The starting design was a nanobody of 118 residues set against the HigA family addiction module antidote protein, the antitoxin half of a bacterial toxin–antitoxin pair. Nothing here was made or tested in a laboratory: structures and binding effects alike are computed. Residues are numbered sequentially along each chain shown, not by an antibody scheme.

Target sequence: MAKRKKLPPVHPGEVLREDYLIPAGVTVNALALALRVPVSRMYDIVNCRRAITPETALRLARHLGTSPEFWLGLQSDYDLEKAQEELEERIQREVQPRERAA

Starting binder sequence: QVQLVESGGGLVQAGGSLRLSCAASGSVSEIILVGWYRQAPGKERELVAAILSSNDNTYYADSVKGRFTISRDNAKNTVYLQMNSLKPEDTAVYYCAALLRRSRGRYWGQGTQVTVSS

Predicted starting complex, target first:
Amino acid sequence: MAKRKKLPPVHPGEVLREDYLIPAGVTVNALALALRVPVSRMYDIVNCRRAITPETALRLARHLGTSPEFWLGLQSDYDLEKAQEELEERIQREVQPRERAA
Amino acid sequence: QVQLVESGGGLVQAGGSLRLSCAASGSVSEIILVGWYRQAPGKERELVAAILSSNDNTYYADSVKGRFTISRDNAKNTVYLQMNSLKPEDTAVYYCAALLRRSRGRYWGQGTQVTVSS
């Protein structure tokens, strides 16, 4: 029996797509125009292939009336989870906890 | 793998207030975002407010900014929606939903009716 594949961590692009674009009937092209960012960049974000940068978070925050930290927090959660999956074992071999009194 | 129970809905006059509660149980440590959604008859379900678990930053739909406040009590694993200055247009079934670290879609509560009379 094949093991069920572990789902990837939730990317902020999924939140943008599922909670804003789809319910509001807003296309990726329309959002890109409103934010003054390249359409290809917006597609990559919405398809979870590209990070939300601080610049994009600032543009989203102004357009949608959020804080930029809302989007950056989602991105940070995603980035940390991905890094743990990819690097945790190597880091545990290479870096030791600092010795401290218990 | 979470269960969500909403409470606090009801009938209220325009201009009044209600506080909705969303109590979470199960794999609560996996929750990265809790949102309040609403659905009026014949309309699409829409996100009203959301709170990010890692830093408590929030999202509000334009239609509720300044009137609604989302907050979280980690000790009780409960998220609240304080709804002030209610309008007849706020009448809907309100749902809380949780997005988990590794999930497809949201885990939904059963919903609570909010009715605002003019």

The binder sat across a surface of helices and loops, using all three CDRs and some framework. In CDR1, Ile32 packed on the target's Val10 and Leu33 on its Phe70. In CDR2, Ala50, Leu52, Asn57 and Tyr59 gathered around Phe70, while Asn55 hydrogen-bonded to the backbone of Glu69. CDR3 brought Leu99 to Val10 and laid a run of arginines over an acidic stretch: Arg102 formed salt bridges with Glu81 and Glu85, and Arg106 with Glu14 and Asp19. From the framework, Tyr37 hydrogen-bonded to Asp19.

## Trial 1: Tyr59→Asn/Arg101→Tyr

This trial paired a change in CDR2 with one in CDR3. Tyr59 packed on the target's Thr66 and Phe70; Arg101 packed on Glu81 and shared a backbone-to-backbone hydrogen bond with Val10. The predicted effect was negative, and the starting design remained the running best. Asn59 still touched Thr66 and Phe70 and gained a hydrogen bond to Tyr20, while Tyr101 kept both of its predecessor's contacts. Losing an aromatic ring beside Phe70 may have hurt, but the trial cannot separate the two changes.

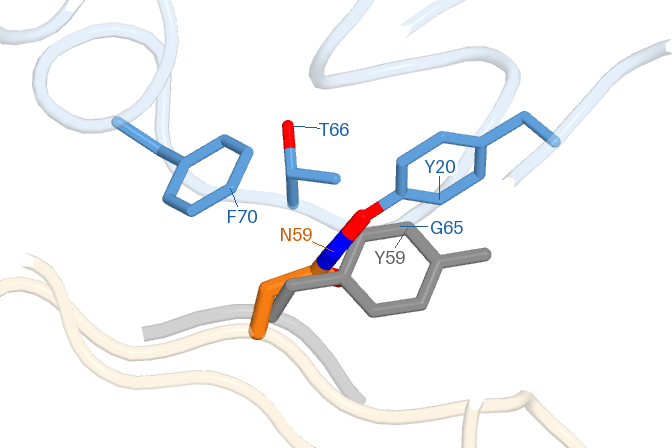
Tyr59→Asn, with the old side chain in gray, the new one in orange, and the target's Tyr20, Gly65, Thr66 and Phe70 in blue. The close-ups each come from a single predicted structure, whose polar contacts are dashed; the discussion ignores those that don't recur across predictions.

## Trial 2: Ser54→Ala

Ser54, in CDR2, lay at the edge of the contact, only lightly meeting the target's Gly73 and Asp77. Replacing it with alanine had a negative predicted effect, so the running best stood. Ala54 kept only a faint touch on Asp77. Nearby, Asn55 lost its hydrogen bond to the backbone of Glu69, and Lys65 lost its bond to the backbone of Leu64. One plausible reason is the loss of a polar group beside Asp77.

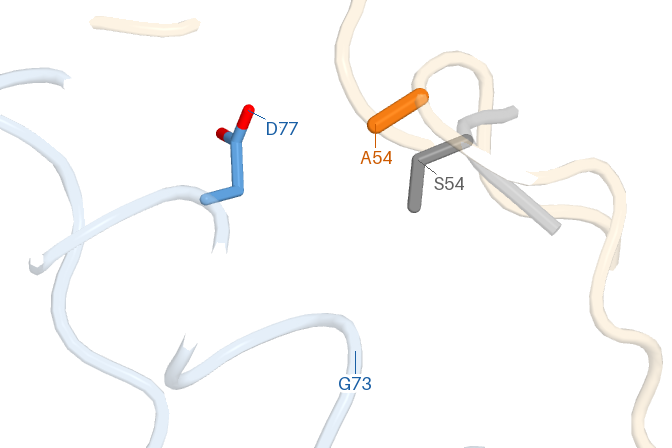
Close-up of Ser54→Ala with the target's Gly73 and Asp77.

## Trial 3: Ser103→Asn/Arg104→Lys

Both changes fell in CDR3. Ser103 made slight contact with the target's Leu7 and Val10, and Arg104 packed on Leu7. There was no clear predicted effect in either direction, and the running best was kept. Asn103 touched the same residues as lightly as serine had, while Lys104 held Leu7 more loosely than arginine. Arg102 also lost its packing on Pro9 and its hydrogen bond to the backbone of Leu7. The near-neutral result may reflect how mild the changes were: polar for polar, and positive for positive.

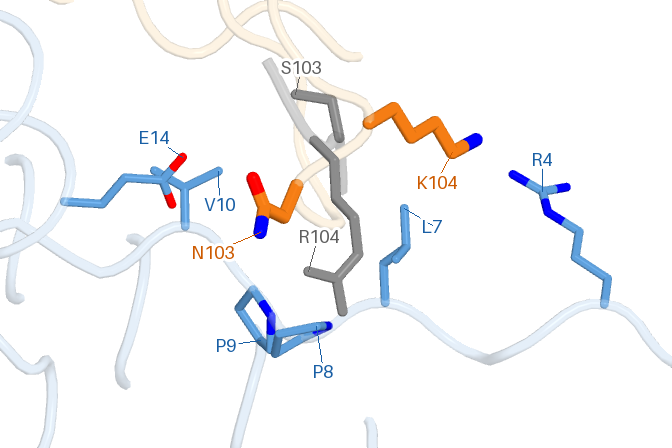
Arg104→Lys and Ser103→Asn, the old binder laid onto the new pose, with the target's Arg4, Leu7, Pro8, Pro9, Val10 and Glu14.

## Trial 4: Leu52→Tyr

Leu52, in CDR2, packed on the target's Phe70, Gly73 and Leu74. With tyrosine there, the predicted effect was negative and the running best did not move. Tyr52 still packed on Gly73 and Leu74, and it added hydrogen bonds to Asp77 and to the backbone of Gly73, but it no longer packed on Phe70. Leu33 lost Phe70 as well. The new polar contacts did not make up the difference, perhaps because a larger, more polar side chain suits this largely apolar spot less well.

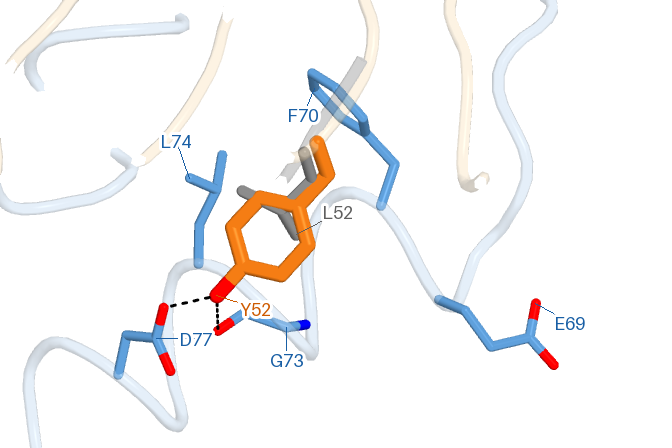
Close-up of Leu52→Tyr with the target's Glu69, Phe70, Gly73, Leu74 and Asp77.

## Trial 5: Leu52→Ala/Arg106→Thr

Here Leu52, packed on Phe70, Gly73 and Leu74, was changed along with Arg106, the CDR3 residue that formed salt bridges with the target's Glu14 and Asp19. The pair had a strongly negative predicted effect, leaving the running best in place. The model gave no reliable placement for this variant, so its new contacts cannot be read. Alanine offers less apolar surface than leucine, and threonine carries no charge; either loss could matter, and the trial does not say which weighed more.

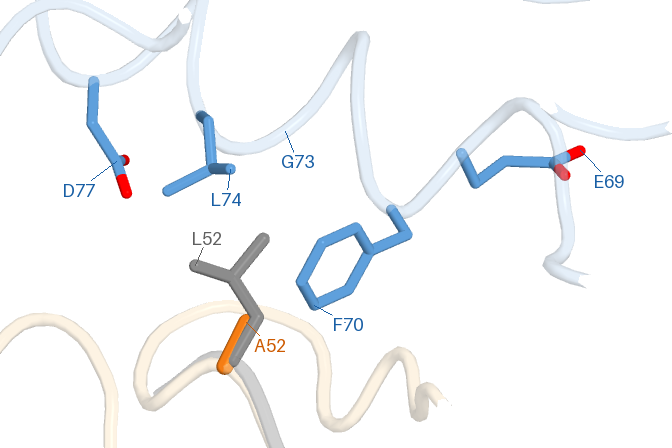
Leu52→Ala, the variant laid onto the earlier design's pose, with the target's Glu69, Phe70, Gly73, Leu74 and Asp77.

## Trial 6: Leu100→Ile/Arg102→Phe

Leu100 only grazed the target's Val10. Its CDR3 neighbor Arg102 did far more: salt bridges with Glu81 and Glu85, a hydrogen bond to the backbone of Leu7, and packing on Lys6 and Pro9, despite the like charge of Lys6. Changing both gave a negative predicted effect, and the running best carried on. Ile100 grazed Val10 as before. Phe102 packed on Pro9, Glu81 and Glu85 but had no charge with which to pair the two glutamates, a likely cost, though the changes were not tested apart.

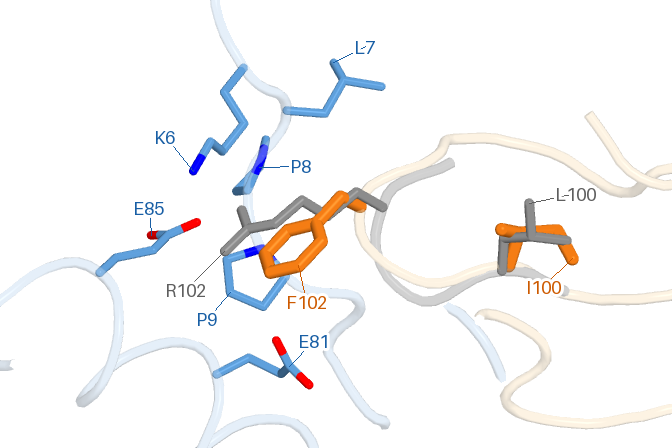
Arg102→Phe and Leu100→Ile with the target's Lys6, Leu7, Pro8, Pro9, Glu81 and Glu85.

## Trial 7: Arg106→Gln

This trial changed Arg106 alone, with its salt bridges to Glu14 and Asp19. The predicted effect was strongly negative, and the running best was retained. Again the model offered no dependable placement from which to read contacts. Glutamine is polar but uncharged, so the probable loss is the positive charge facing two acidic residues.

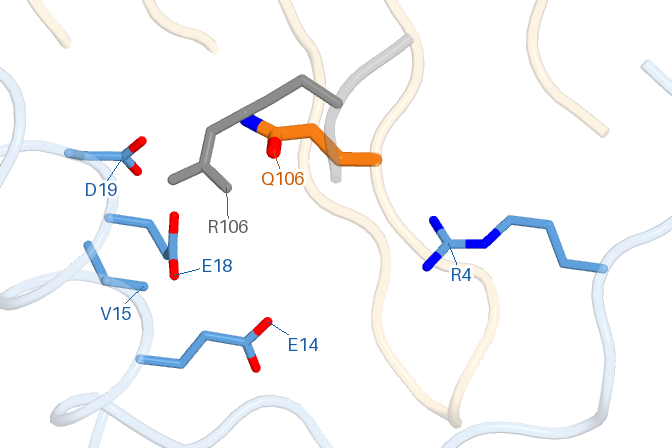
Close-up of Arg106→Gln with the target's Arg4, Glu14, Val15, Glu18 and Asp19.

## Trial 8: Leu99→Gln/Arg106→Asn

Leu99 packed on the target's Val10, and Arg106 held Glu14 and Asp19. A large negative predicted effect followed when both were changed, and the running best stayed put. No trustworthy placement emerged. The loss of charge at position 106 is again a likely contributor; what Leu99→Gln added cannot be isolated.

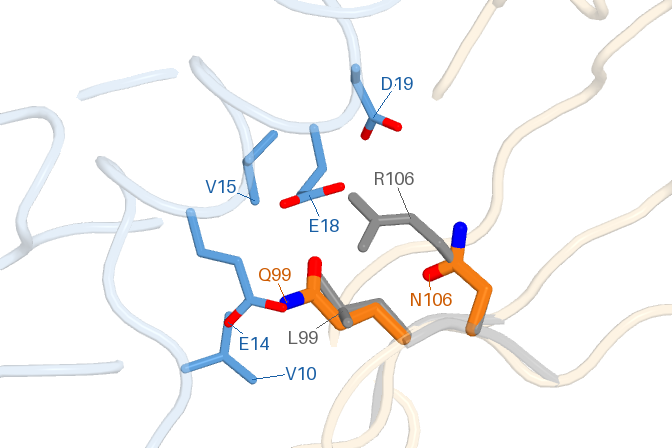
Arg106→Asn and Leu99→Gln, the variant laid onto the earlier design's pose, with the target's Val10, Glu14, Val15, Glu18 and Asp19.

## Trial 9: Arg102→Ala

Arg102 was now changed by itself, putting at stake its salt bridges with Glu81 and Glu85 and its contacts with Lys6, Leu7 and Pro9. The predicted effect was negative, so the running best was unchanged. At Ala102, only a hydrogen bond from the binder's backbone to Glu81 remained. Arg101 lost its backbone bond with Val10, and Arg106 its salt bridge with Glu14. The simplest inference is that the charge opposite the two glutamates was missed.

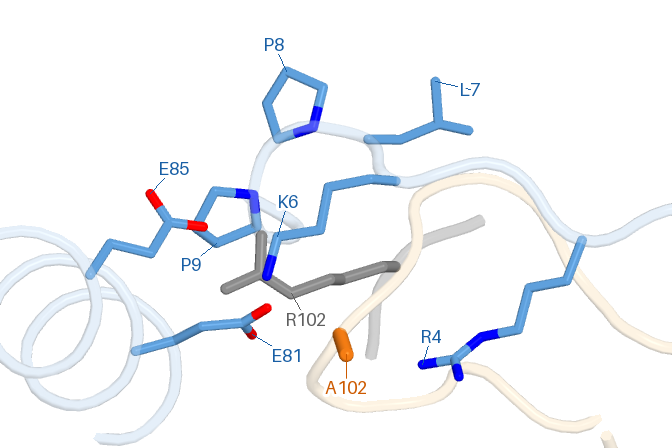
Close-up of Arg102→Ala with the target's Arg4, Lys6, Leu7, Pro8, Pro9, Glu81 and Glu85.

## Trial 10: Gly105→Glu

Gly105, between two arginines in CDR3, came only marginally near the target's Glu14. Glutamate in its place had a negative predicted effect, and the running best held. Glu105 made no lasting contact with the target, while Arg106 lost its salt bridge with Glu14 and Arg102 its packing on Pro9. Adding negative charge near an acidic part of the target probably worked against the design.

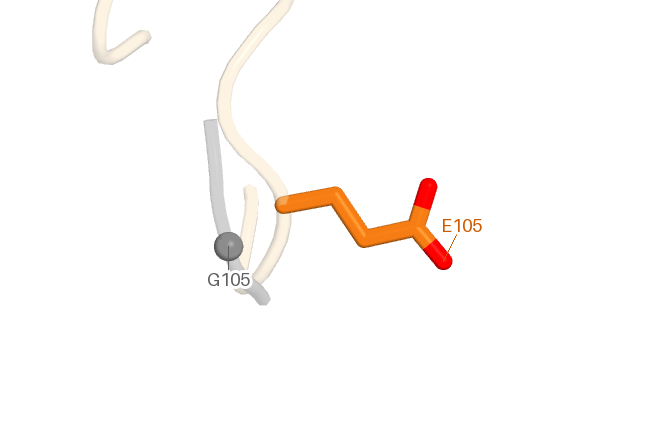
Close-up of Gly105→Glu, with no target residue close enough to be drawn.

## Trial 11: Ser54→Lys/Arg102→Gly

Ser54 lightly met Gly73 and Asp77; Arg102 paired with Glu81 and Glu85. Changing the two together had a strongly negative predicted effect and left the running best as it was. The variant had no placement firm enough to interpret. Losing the charge at position 102 fits the result, but the share owed to Lys54 is unknown.

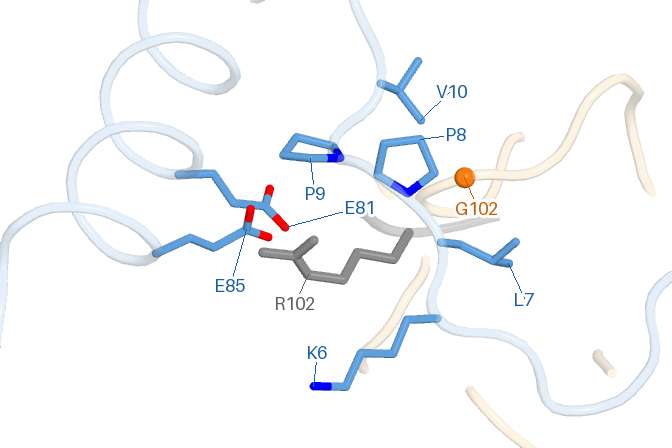
Arg102→Gly with the target's Lys6, Leu7, Pro8, Pro9, Val10, Glu81 and Glu85.

## Trial 12: Arg101→Lys

Arg101 packed on the target's Glu81 and shared a backbone-to-backbone hydrogen bond with Val10. Lysine, another positively charged residue, had a positive predicted effect, and the design carrying Lys101 became the running best. Lys101 kept both contacts and added a salt bridge with Glu81, the likeliest source of the gain.

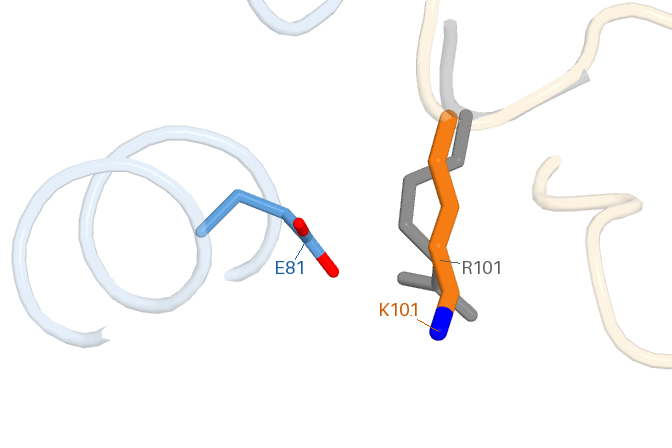
Close-up of Arg101→Lys with the target's Glu81.

## Trial 13: Tyr59→Trp

With Lys101 in place, Tyr59 still packed on Thr66 and Phe70. Moving to tryptophan brought another positive predicted effect, and the running best now carried both Lys101 and Trp59. Trp59 packed on Asp19, Tyr20 and Trp71 as well as Thr66 and Phe70, while Leu47 gave up its packing on Asp19. A larger aromatic surface among the target's own aromatic residues probably explains the improvement.

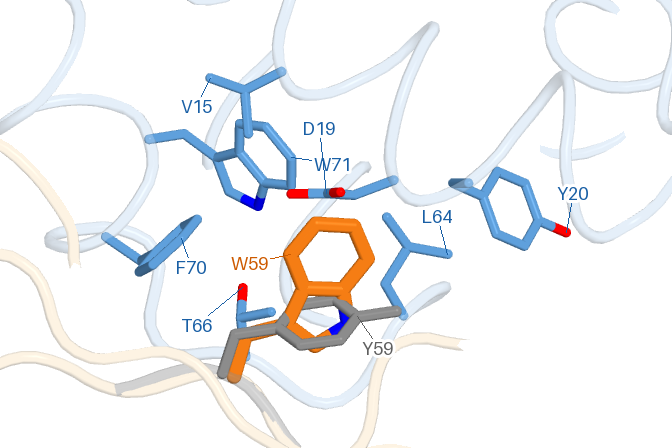
Close-up of Tyr59→Trp with the target's Val15, Asp19, Tyr20, Leu64, Thr66, Phe70 and Trp71.

## Trial 14: Leu52→Arg

Leu52 still packed on Phe70, Gly73 and Leu74. Arginine there had a strongly negative predicted effect, and the running best was not replaced. Arg52 formed a salt bridge with Asp77 and a hydrogen bond to the backbone of Gly73, yet lost Phe70; Ile32 also lost Val10, and Asn55 the backbone of Glu69. As with tyrosine, the new polar contacts did not compensate, perhaps because a large charged group fits poorly in an apolar spot.

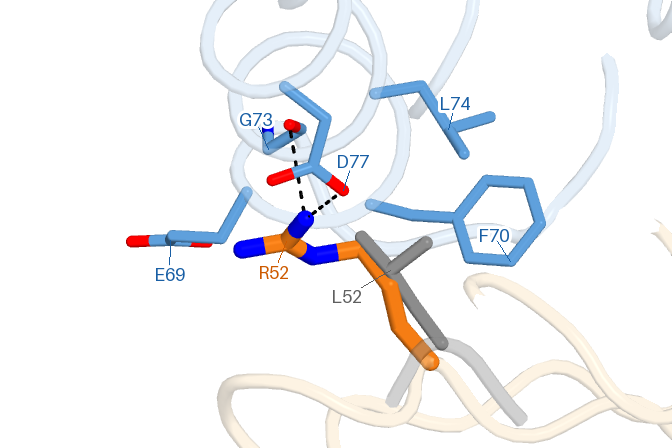
Close-up of Leu52→Arg with the target's Glu69, Phe70, Gly73, Leu74 and Asp77.

## Trial 15: Ser54→Arg

In the running best, Ser54 hydrogen-bonded to Asp77. Exchanging it for arginine had a large negative predicted effect, so the running best persisted. On paper the contacts looked richer: Arg54 packed on Gly73, Ser76 and Asp77 and formed a salt bridge with Asp77. They do not explain the result, though the much greater size of arginine may have been a burden.

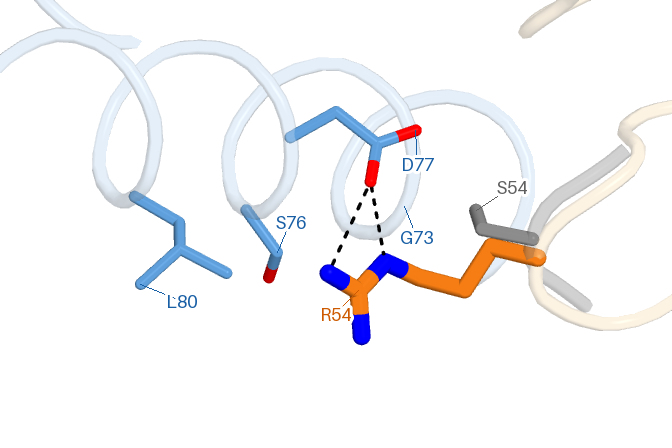
Close-up of Ser54→Arg with the target's Gly73, Ser76, Asp77 and Leu80.

## Trial 16: Arg102→Tyr

Arg102 still held Glu81 and Glu85 by salt bridges, hydrogen-bonded to the backbone of Leu7, and packed on Lys6 and Pro9. Tyrosine's predicted effect was strongly negative, and the running best survived intact. Tyr102 packed on Leu7, Pro8, Pro9 and Glu81 and hydrogen-bonded to both glutamates, so contact was plentiful. What it lacked was positive charge, the probable reason for the drop.

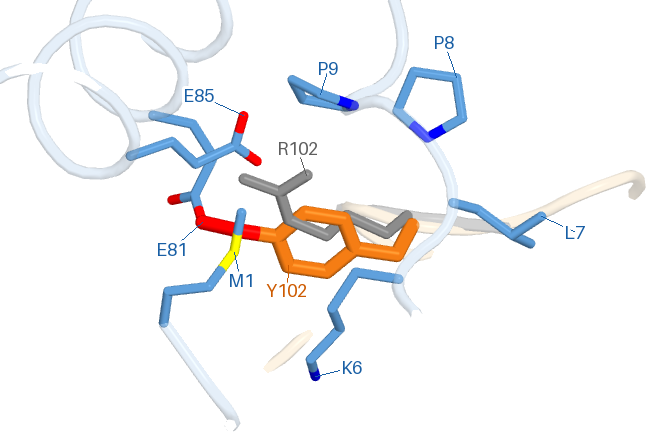
Close-up of Arg102→Tyr with the target's Met1, Lys6, Leu7, Pro8, Pro9, Glu81 and Glu85.

## Trial 17: Val34→Thr/Asn57→Ser

Val34, in CDR1, had no steady contact with the target. Asn57, in CDR2, hydrogen-bonded to Ser67 and packed on Glu69 and Phe70. Together the changes had a positive predicted effect, and Thr34 and Ser57 joined Lys101 and Trp59 in the running best. Thr34 still made no steady contact; Ser57 kept its packing but lost the bond to Ser67. Elsewhere, Leu33 now packed on Val15. That added apolar contact may have helped, but the contacts do not settle which change mattered.

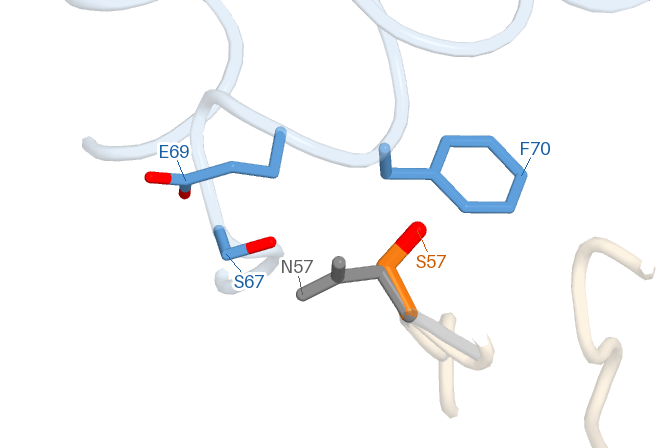
Asn57→Ser with the target's Ser67, Glu69 and Phe70.

## Trial 18: Leu33→Asn

Leu33, in CDR1, packed on the target's Val15 and Phe70. Asparagine there had a strongly negative predicted effect, and the running best kept its leucine. Asn33 only skimmed Val15, Asp19 and Phe70. Ser57 gained a hydrogen bond to Ser67 and Trp59 one to the backbone of Leu64, but Tyr37 and Trp59 stopped packing on Asp19. A polar side chain was probably a poor match for Val15 and Phe70.

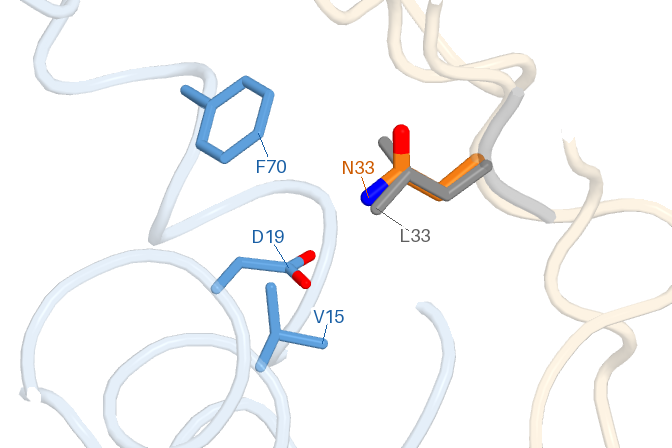
Close-up of Leu33→Asn with the target's Val15, Asp19 and Phe70.

## The overall best

The best design overall was the one from trial 17, carrying Thr34, Ser57, Trp59 and Lys101. Its predicted improvement over the starting design was large.

Final binder sequence: QVQLVESGGGLVQAGGSLRLSCAASGSVSEIILTGWYRQAPGKERELVAAILSSNDSTWYADSVKGRFTISRDNAKNTVYLQMNSLKPEDTAVYYCAALLKRSRGRYWGQGTQVTVSS

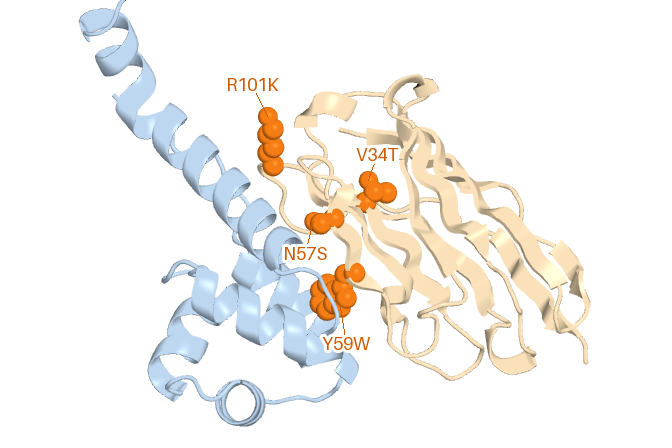
The whole final complex, with the target in pale blue, the binder in pale orange, and the side chains that differ from the start as orange spheres.

## What this target wants from a binder

The predictions favor positive charge in CDR3 against the target's acidic residues. Arg102, facing Glu81 and Glu85, lost ground when replaced alone by alanine or tyrosine, and Arg106, facing Asp19 and at times Glu14, did so when replaced by glutamine. Packing or hydrogen bonds without the charge were not enough at position 102. Lysine was favored at 101, although its salt bridge with Glu81 no longer appeared in the final model. Negative charge at 105 is best avoided.

Around Phe70 the predictions favor apolar and aromatic side chains: leucine at 33 and 52, and a broad aromatic, ideally tryptophan, at 59. Polar or charged replacements at 33 and 52 fared poorly, even when they gained hydrogen bonds or a salt bridge. Leu99 against Val10 may follow the same rule, but it was changed only together with Arg106.

At position 54, small and polar serine was favored over both alanine and arginine; reaching for Asp77 with a long charged side chain did not pay. Serine at 57 looks acceptable and possibly helpful, though it was tested only alongside Thr34. Positions 103 and 104 appear to tolerate mild changes.

The broader lesson is that a new contact is not a gain in itself: it has to suit its surroundings and cost little of what already holds the interface together.